The binder covered a surface of the target formed mainly by β-strands, bordered by loops and short helices, where tyrosines and leucines lay among charged side chains. The target was a bacterial protein containing a restriction endonuclease domain, and the binder was a 91-residue miniprotein.

Target sequence: MDVPTATQFAICIRSDDPDLLTPRKIYQILPDTSAARSSYLRVVDNEGEDYLYPSQCFIRVEFAPDIERVLLQVP

Starting binder: PPFTVADRRRVVARHLPELRSLDEDSPGWLILESDDGRIRAVAQLEDDRLFIHVQRRDPGEPEPRSAVRKGRVKSDADADAVVRRVLALLQ

Predicted complex (target, then binder):
Amino acid sequence: MDVPTATQFAICIRSDDPDLLTPRKIYQILPDTSAARSSYLRVVDNEGEDYLYPSQCFIRVEFAPDIERVLLQVP
Amino acid sequence: PPFTVADRRRVVARHLPELRSLDEDSPGWLILESDDGRIRAVAQLEDDRLFIHVQRRDPGEPEPRSAVRKGRVKSDADADAVVRRVLALLQ
């Protein structure tokens, strides 16, 4: 199994609750192999809590390591 | 008695009896789905906060309809209210 363990990001393209996820905003994706098997992503939402959200609500994006570091430090 | 992870299935089944367990990562999350794959529910409980997401795929539609709610739950009645709210949003 070669699923990456590094921090991943995704852009929200659809939101069922704008208080939790904002369309066009970048979100951190946490590793969760069970979620990936079920077409879900573990996403740190606007409230700072991680939950399973449908993967089709997002487009995964990869950033260069220096960009990833900056994104993880933004408040 | 407090609402626990074991109670999630009972509450979802009361409102969506056609769903069957598809996957479970207790205490993390419970995923249920109808036999035809058109309706899926995800139930997550963190402390006393219940997260319910329901997705329904209508025939011929390119995208499913879905709704989500989080709510504080101390009883089955509180949990029923969260599920009812989600289902009302899917109308």
């Amino acid at each position: 199994m070669d699923v990456p363990t590094a921090t991943q990001f995704a852009i929200c393209i659809r939101s069922d609750d704008p208080d939790l996820l904002t369309p066009r905003k970048i979100y951190q994706i946490l590793p969760d192999t069970s979620a990936a098997r079920s077409s879900y992503l573990r996403v740190v939402d606007n409230e700072g809590e991680d939950y399973l959200y449908p993967s089709q609500c997002f487009i995964r994006v990869e950033f260069a390591p220096d960009i990833e570091r900056v994104l993880l430090q933004v408040p | 008695p407090p609402f626990t992870v074991a109670d999630r299935r009972r509450v979802v089944a009361r409102h969506l009896p056609e769903l069957r367990s598809l996957d479970e990562d207790s205490p993390g999350w419970l995923i249920l789905e109808s036999d035809d794959g058109r309706i899926r529910a995800v139930a997550q409980l963190e402390d006393d906060r219940l997260f319910i997401h329901v997705q329904r795929r209508d025939p011929g539609e390119p995208e499913p309809r879905s709704a989500v709610r989080k709510g504080r739950v101390k009883s089955d009645a509180d949990a029923d209210a969260v599920v009812r709210r989600v289902l009302a949003l899917l109308q």

All structures and binding effects described here were predicted by computation, not measured at the bench. Each mutant was built on, and compared with, the best design up to that point, called the reference. Mutations were always in the binder.

## Mutant 1: positions 44 and 70

Gln44→Trp + Lys70→Ile was predicted to diminish binding. Both mutations put hydrophobic side chains in place of polar ones, on the binder's third and fifth strands. Neither the starting design nor the mutant could be placed reliably on the target, so contacts offered no explanation.

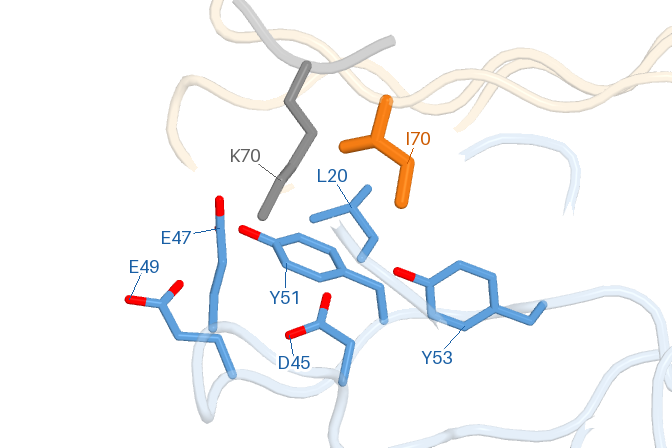
Lys70→Ile near target Asp45, Glu47, Glu49 and Tyr51, with the old side chain gray, the new one orange and target residues blue. Each close-up shows one of several predicted models, with close polar atoms joined by dashes; the text follows the consensus of the predictions, so the two can differ.

## Mutant 2: positions 31 and 53

With Ile31→Val + His53→Tyr, predicted affinity increased, and this mutant became the reference. A defined binding mode emerged: the new tyrosine, on the fourth strand, hydrogen-bonded to target Asp16 and packed against target Asp16, Tyr53 and Pro54. Val31, on the second strand, only grazed target Leu52. The tyrosine, pairing a ring with a far-reaching hydroxyl, seemed the likelier contributor, although it was not tested alone.

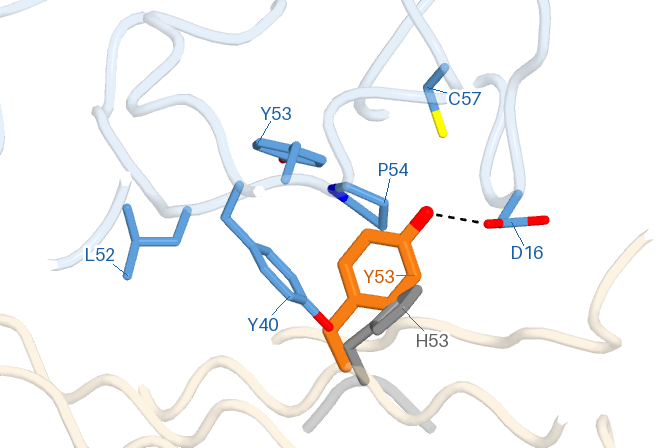
His53→Tyr beside target Asp16, Tyr53 and Pro54.

## Mutant 3: positions 23 and 53

Asp23→Arg + Tyr53→His was predicted to bind far more weakly, and the defined binding mode disappeared. Restoring histidine removed the tyrosine that had engaged target Asp16 and Pro54. Asp23, on the first strand, had only brushed target Arg37, but an arginine there might have added repulsion.

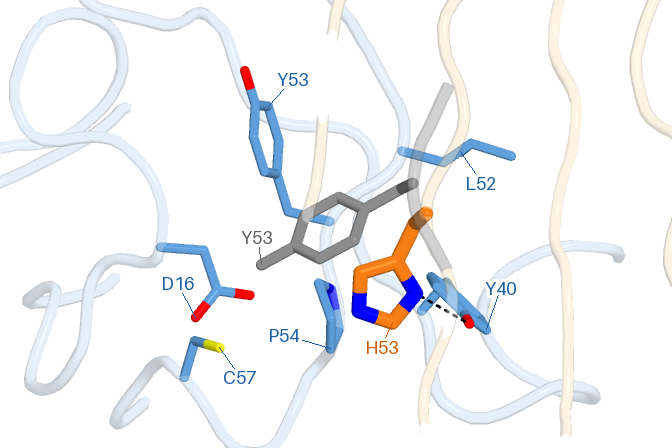
Tyr53→His beside target Asp16, Tyr53 and Pro54.

## Mutant 4: positions 51 and 67

Phe51→Met + Ala67→Ser left predicted affinity essentially unchanged, and the reference was kept. Methionine lay against target Tyr51 and Tyr53 as phenylalanine had, suggesting that a flexible hydrophobic chain could replace the ring. Ser67 lost alanine's faint touch on target Asp16. Elsewhere, the binder's third strand gave up packing on target Tyr40 and Tyr51, while its fourth and fifth strands gained some on target Tyr51, Asp16 and Glu47.

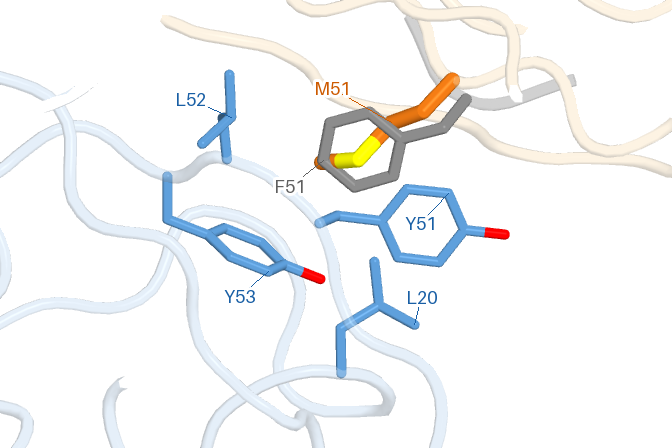
Phe51→Met next to target Leu20, Tyr51, Leu52 and Tyr53.

## Mutant 5: positions 40 and 66

Arg40→Asn + Ser66→Ala came out behind in the prediction. The shorter Asn40 no longer reached target Tyr40, and Ala66 still touched target Asp16 but lacked serine's hydrogen bond to it. Either loss could have mattered. Binder Glu46 also left target Tyr51, while binder Val68 gained packing on target Asp17.

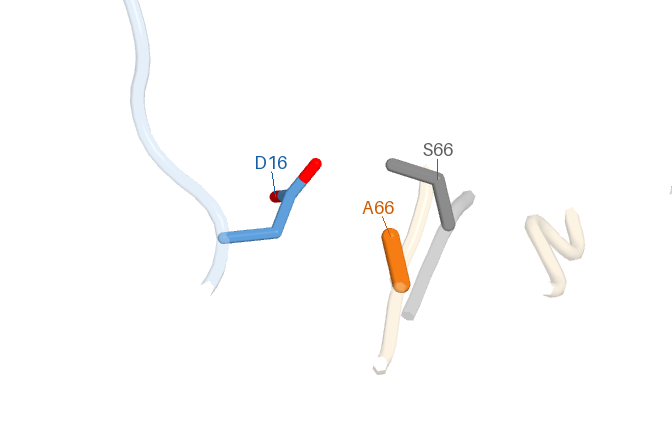
Ser66→Ala next to target Asp16.

## Mutant 6: position 70

Lys70→Asp sharply decreased predicted affinity and left no dependable placement. The lysine had lain along target Leu20 and Tyr51 and formed salt bridges with target Asp45, Glu47 and Glu49. This single mutation showed how much the position mattered, probably because a long, positive side chain suited both the hydrophobic approach and the acidic cluster beyond it.

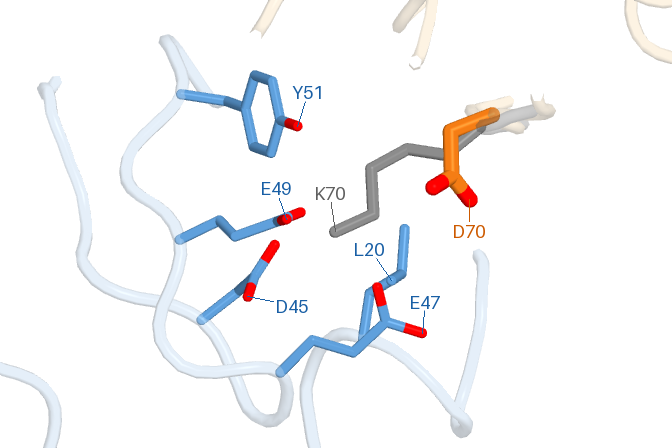
Lys70→Asp, overlaid on the reference pose, near target Asp45, Glu47 and Glu49.

## Mutant 7: positions 26 and 51

Ser26→Asp + Phe51→Glu was far inferior by the score, with no settled binding mode. Ser26, in a loop, had made no lasting contact, whereas Phe51 had rested on target Tyr51 and Tyr53. Placing a carboxylate against those rings was the more plausible cause.

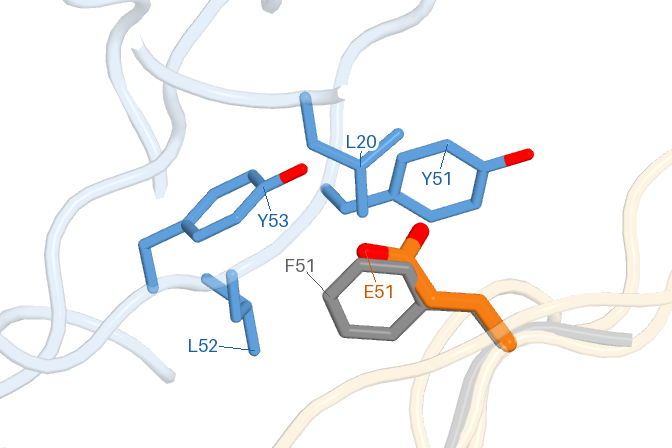
Phe51→Glu, overlaid on the reference pose, near target Leu20, Tyr51 and Tyr53.

## Mutant 8: positions 23 and 25

Asp23→Asn + Asp25→Glu was predicted to boost binding and was carried forward. Both positions lay on the first strand. Asn23 lost aspartate's marginal contact with target Arg37, and position 25 had no steady partner before or after. The pair removed a negative charge facing an acidic target, which may have helped, but direct contacts did not explain the gain.

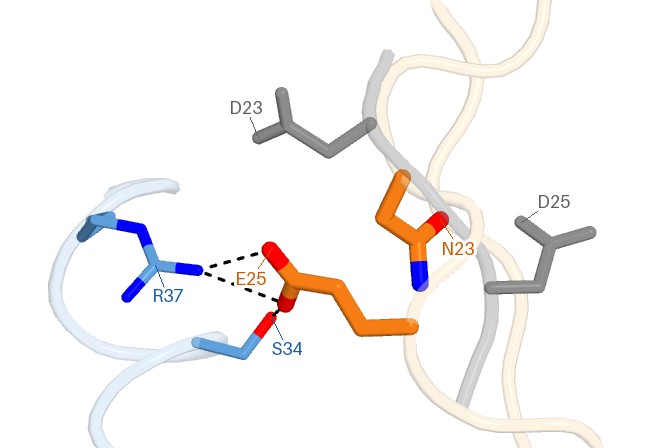
Asp23→Asn + Asp25→Glu near target Ser34 and Arg37.

## Mutant 9: positions 23 and 53

For Asn23→Arg + Tyr53→His, predicted affinity decreased steeply, and the binder again lacked a reliable position. Asn23 had held no steady contact, so losing the tyrosine's hydrogen bond to target Asp16 and its packing seemed the stronger explanation. As in mutant 3, however, Arg23 came with it and could have shared the blame.

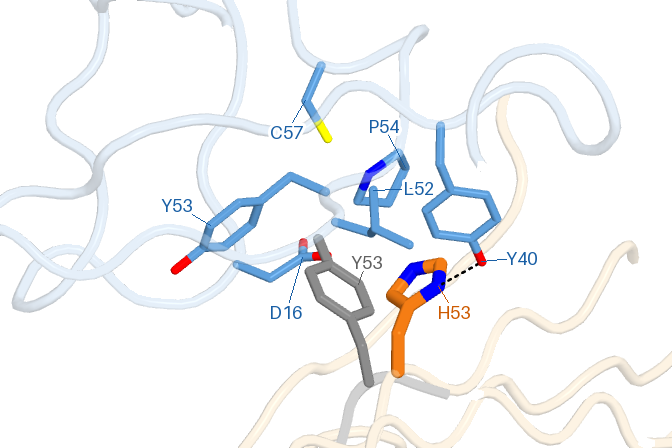
Tyr53→His among target Asp16, Leu52, Tyr53 and Pro54.

## Mutant 10: position 68

Val68→His was predicted to bind much more weakly and could not be placed with confidence. Valine, on the fifth strand, had packed against target Asp16 and Leu20. The larger, more polar imidazole probably fitted that space poorly.

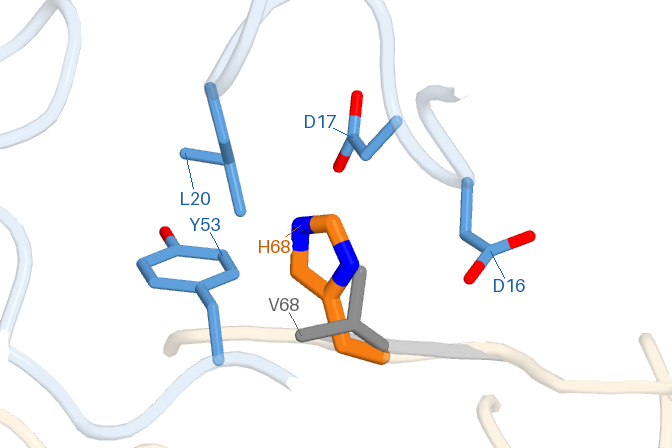
Val68→His, overlaid on the reference pose, near target Asp16, Asp17 and Leu20.

## Mutant 11: positions 30 and 31

Leu30→Ala + Val31→Ile came out ahead in the prediction and became the reference. Valine had scarcely reached target Tyr40, whereas the restored isoleucine packed against target Tyr40 and Leu52. Its extra carbon plausibly filled the gap, though Ala30, which like leucine had no steady target contact, could have acted indirectly. The gain came despite a lost salt bridge between binder Glu63 and target Arg14.

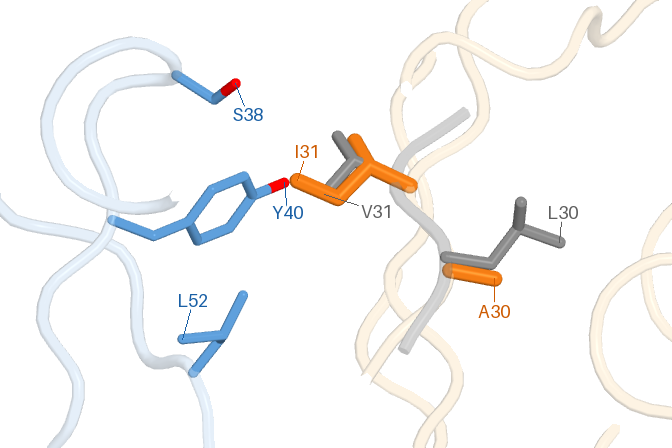
Leu30→Ala + Val31→Ile near target Ser38, Tyr40 and Leu52.

## Mutant 12: positions 40 and 46

Arg40→Leu + Glu46→Trp was predicted to diminish binding greatly, leaving the placement uncertain. On the third strand, Arg40 had hydrogen-bonded to the backbone of target Ser38 and lain against target Tyr40, while Glu46 had touched target Tyr51. Leucine could not donate that hydrogen bond, and tryptophan may have been too bulky; their effects were not separated.

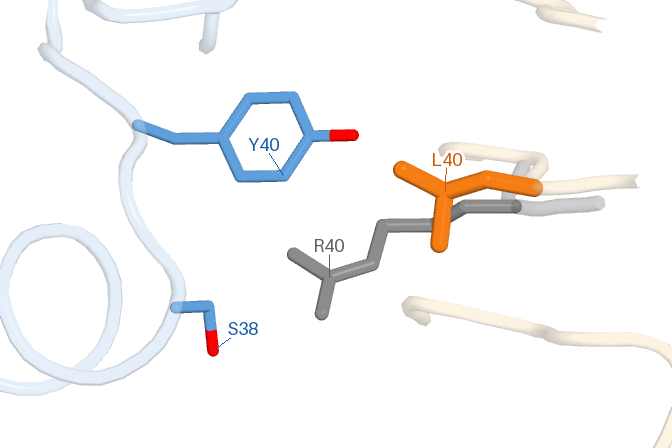
Arg40→Leu beside target Ser38 and Tyr40.

## Mutant 13: position 68

Val68→Ala caused a large decrease in predicted affinity, again without a defined binding mode. Alanine presumably left a gap where valine had met target Asp16 and Leu20, and it also favors strands less. With the histidine result, this suggested a need for a medium-sized hydrophobic side chain.

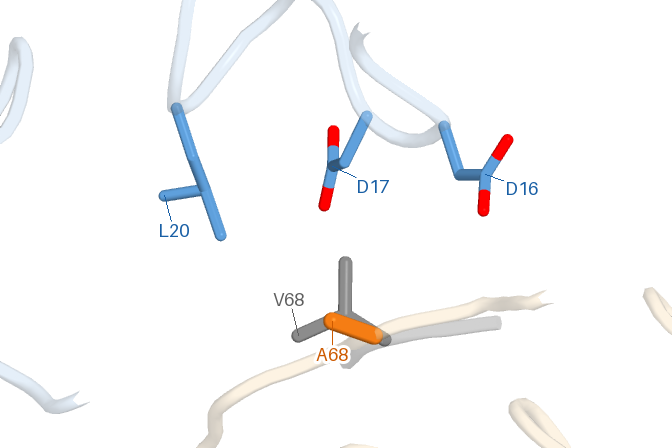
Val68→Ala near target Asp16, Asp17 and Leu20.

## Mutant 14: positions 66 and 70

Ser66→Tyr + Lys70→His fell far behind in the prediction and had no reliable placement. Ser66 had hydrogen-bonded to target Arg14 and Asp16, where a tyrosine may not have fitted. Histidine, shorter than lysine and mostly neutral, was unlikely to preserve the salt bridges to the target's acidic cluster.

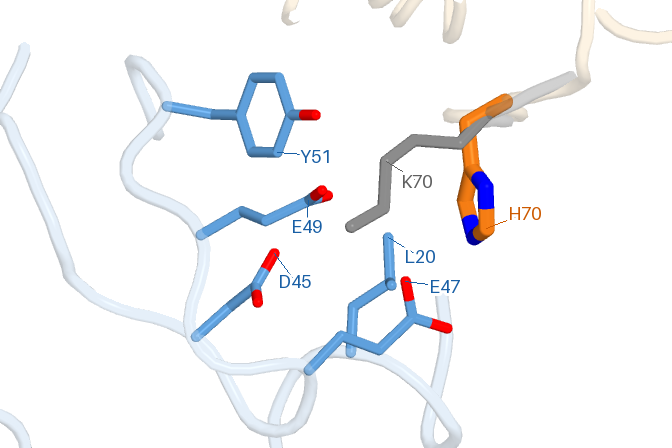
Lys70→His, overlaid on the reference pose, near target Asp45, Glu47 and Glu49.

## Mutant 15: positions 55 and 70

Gln55→Asp + Lys70→Gln was much inferior by the score, although it kept a defined binding mode. Gln70 hydrogen-bonded to target Glu47 and Tyr51 in place of lysine's salt bridges and packing, apparently a poor exchange. Asp55 only skimmed target Tyr40 and Pro54, where glutamine had packed on the proline, so it may also have contributed. Binder Phe51 lost contact with target Leu52, and binder Ile31 gained one with target Ser38.

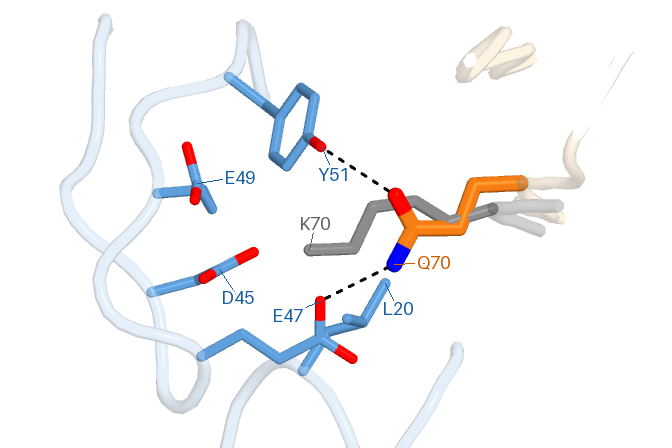
Lys70→Gln among target Leu20, Asp45, Glu47, Glu49 and Tyr51.

## Mutant 16: positions 51 and 55

With Phe51→Tyr + Gln55→Arg, predicted affinity dropped heavily and the placement became unreliable. Phe51 had nestled against target Tyr51, Leu52 and Tyr53, where an added hydroxyl may have been crowded or buried without a partner. Arginine could equally have disturbed the packing that Gln55 had made on target Pro54.

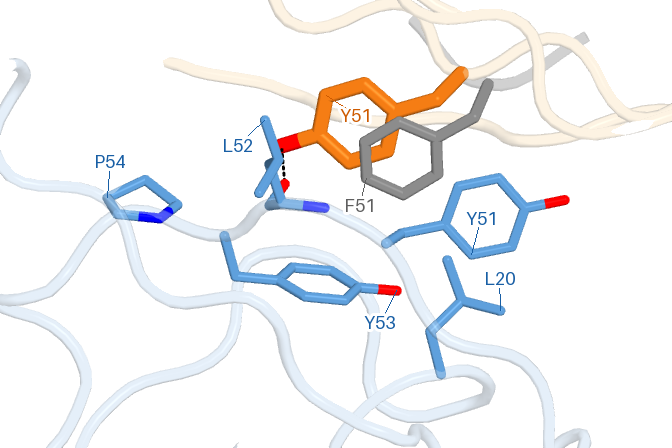
Phe51→Tyr against target Tyr51, Leu52 and Tyr53.

## Mutant 17: positions 51 and 66

Phe51→Leu + Ser66→Lys was predicted to bind far more weakly, with no trustworthy binding mode. Leucine stayed hydrophobic but may have covered the target's tyrosines less well than phenylalanine or the longer methionine. Lysine replaced serine's short hydrogen-bonding side chain with a long, positive one near target Arg14. Either could have been responsible.

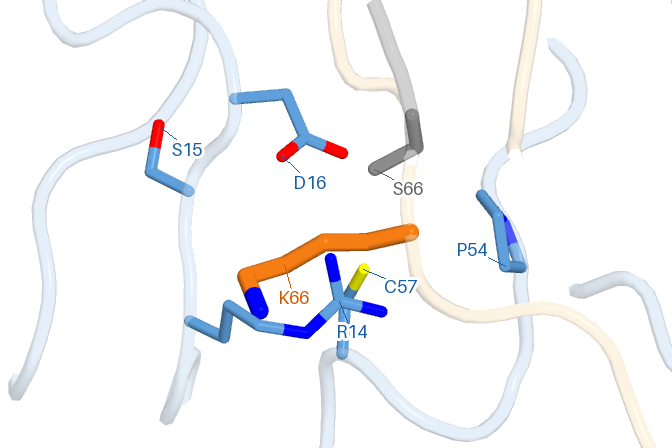
Ser66→Lys, overlaid on the reference pose, near target Arg14, Ser15 and Asp16.

## Mutant 18: positions 40 and 66

Arg40→Tyr + Ser66→Trp was predicted to diminish binding severely, and no clear placement remained. Aromatic rings replaced the side chains that had hydrogen-bonded to the target's Ser38 backbone and to its Arg14 and Asp16. Crowding at position 66 would fit the tyrosine and lysine results, though none of these mutations was tested alone.

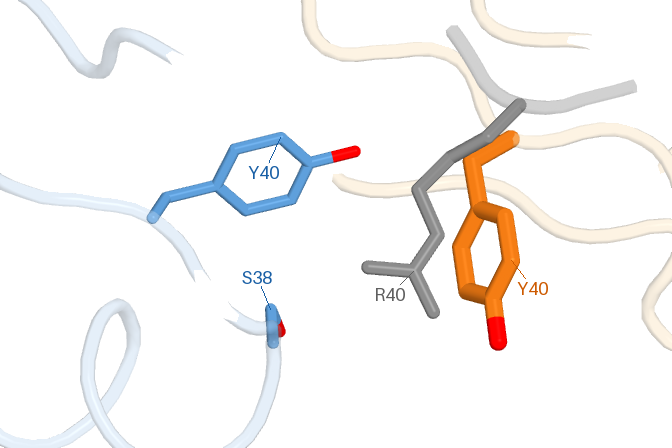
Arg40→Tyr beside target Ser38 and Tyr40.

## Mutant 19: position 47

Asp47→Gly was predicted to bind more tightly and was kept. Neither residue at this loop position made steady contact with the target, but nearby binder Arg49 gained packing on target Glu49. Glycine may have eased the turn between the third and fourth strands, or removing the charge may have reduced repulsion from the acidic cluster.

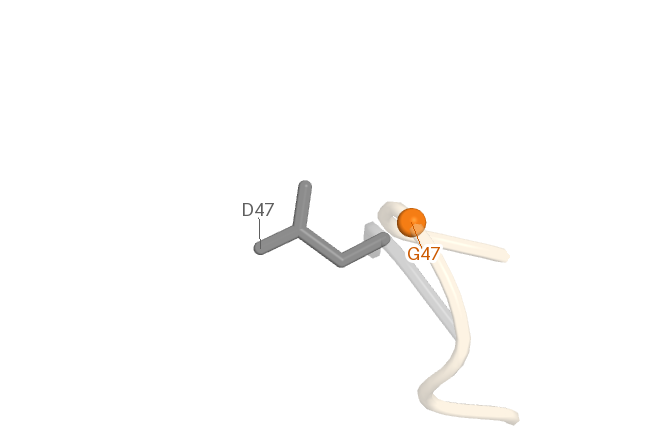
Asp47→Gly, with no target residue close enough to be drawn.

## The resulting design

Mutant 19 was the best design, far superior to the start by the score and with a confidently predicted interface. It carried Asp23→Asn + Asp25→Glu + Leu30→Ala + Asp47→Gly + His53→Tyr, position 31 having returned to isoleucine. In this model, binder Asn23 and Glu25 hydrogen-bonded to target Ser34, although Glu25 also lay near the like-charged target Asp32.

Final binder: PPFTVADRRRVVARHLPELRSLNEESPGWAILESDDGRIRAVAQLEGDRLFIYVQRRDPGEPEPRSAVRKGRVKSDADADAVVRRVLALLQ

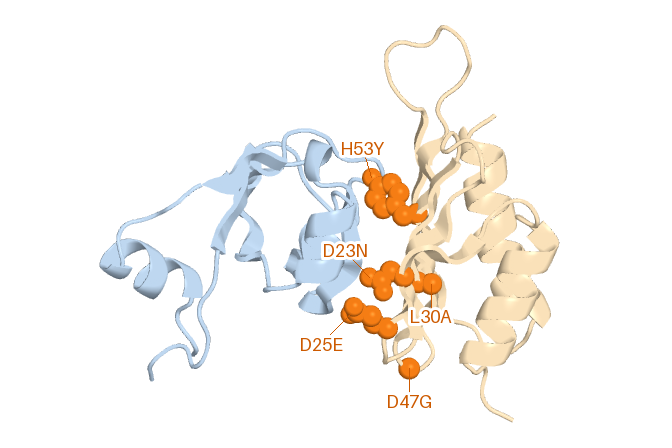
The final complex, with the target pale blue, the binder pale orange and side chains that differ from the start as orange spheres.

## What the predictions favored

The clearest preferences, backed by single mutations, were for binder Lys70, long and positive, facing target Asp45, Glu47 and Glu49, and for binder Val68, compact and hydrophobic, against target Leu20. Paired mutations pointed to tyrosine at binder position 53, reaching target Asp16 and Pro54; phenylalanine, or possibly methionine, at 51, over the target's tyrosines; and isoleucine at 31, against target Tyr40 and Leu52.

Around this core, the predictions favored a small hydrogen-bonding serine at binder position 66, arginine at 40 and glutamine at 55. In the final model, binder Gln44 also hydrogen-bonded to the backbone of target Asp50 and Leu52, and binder Arg49 and Arg69 formed salt bridges with target Glu49 and Asp17, respectively. Glycine was preferred to aspartate in the binder's loop at 47.

The changes to avoid, judging by these predictions and allowing for the paired mutations, were losing the positive charge at binder position 70, shrinking 68 or making it large and polar, putting histidine at 53, adding polar groups at 51 and adding bulk at 66.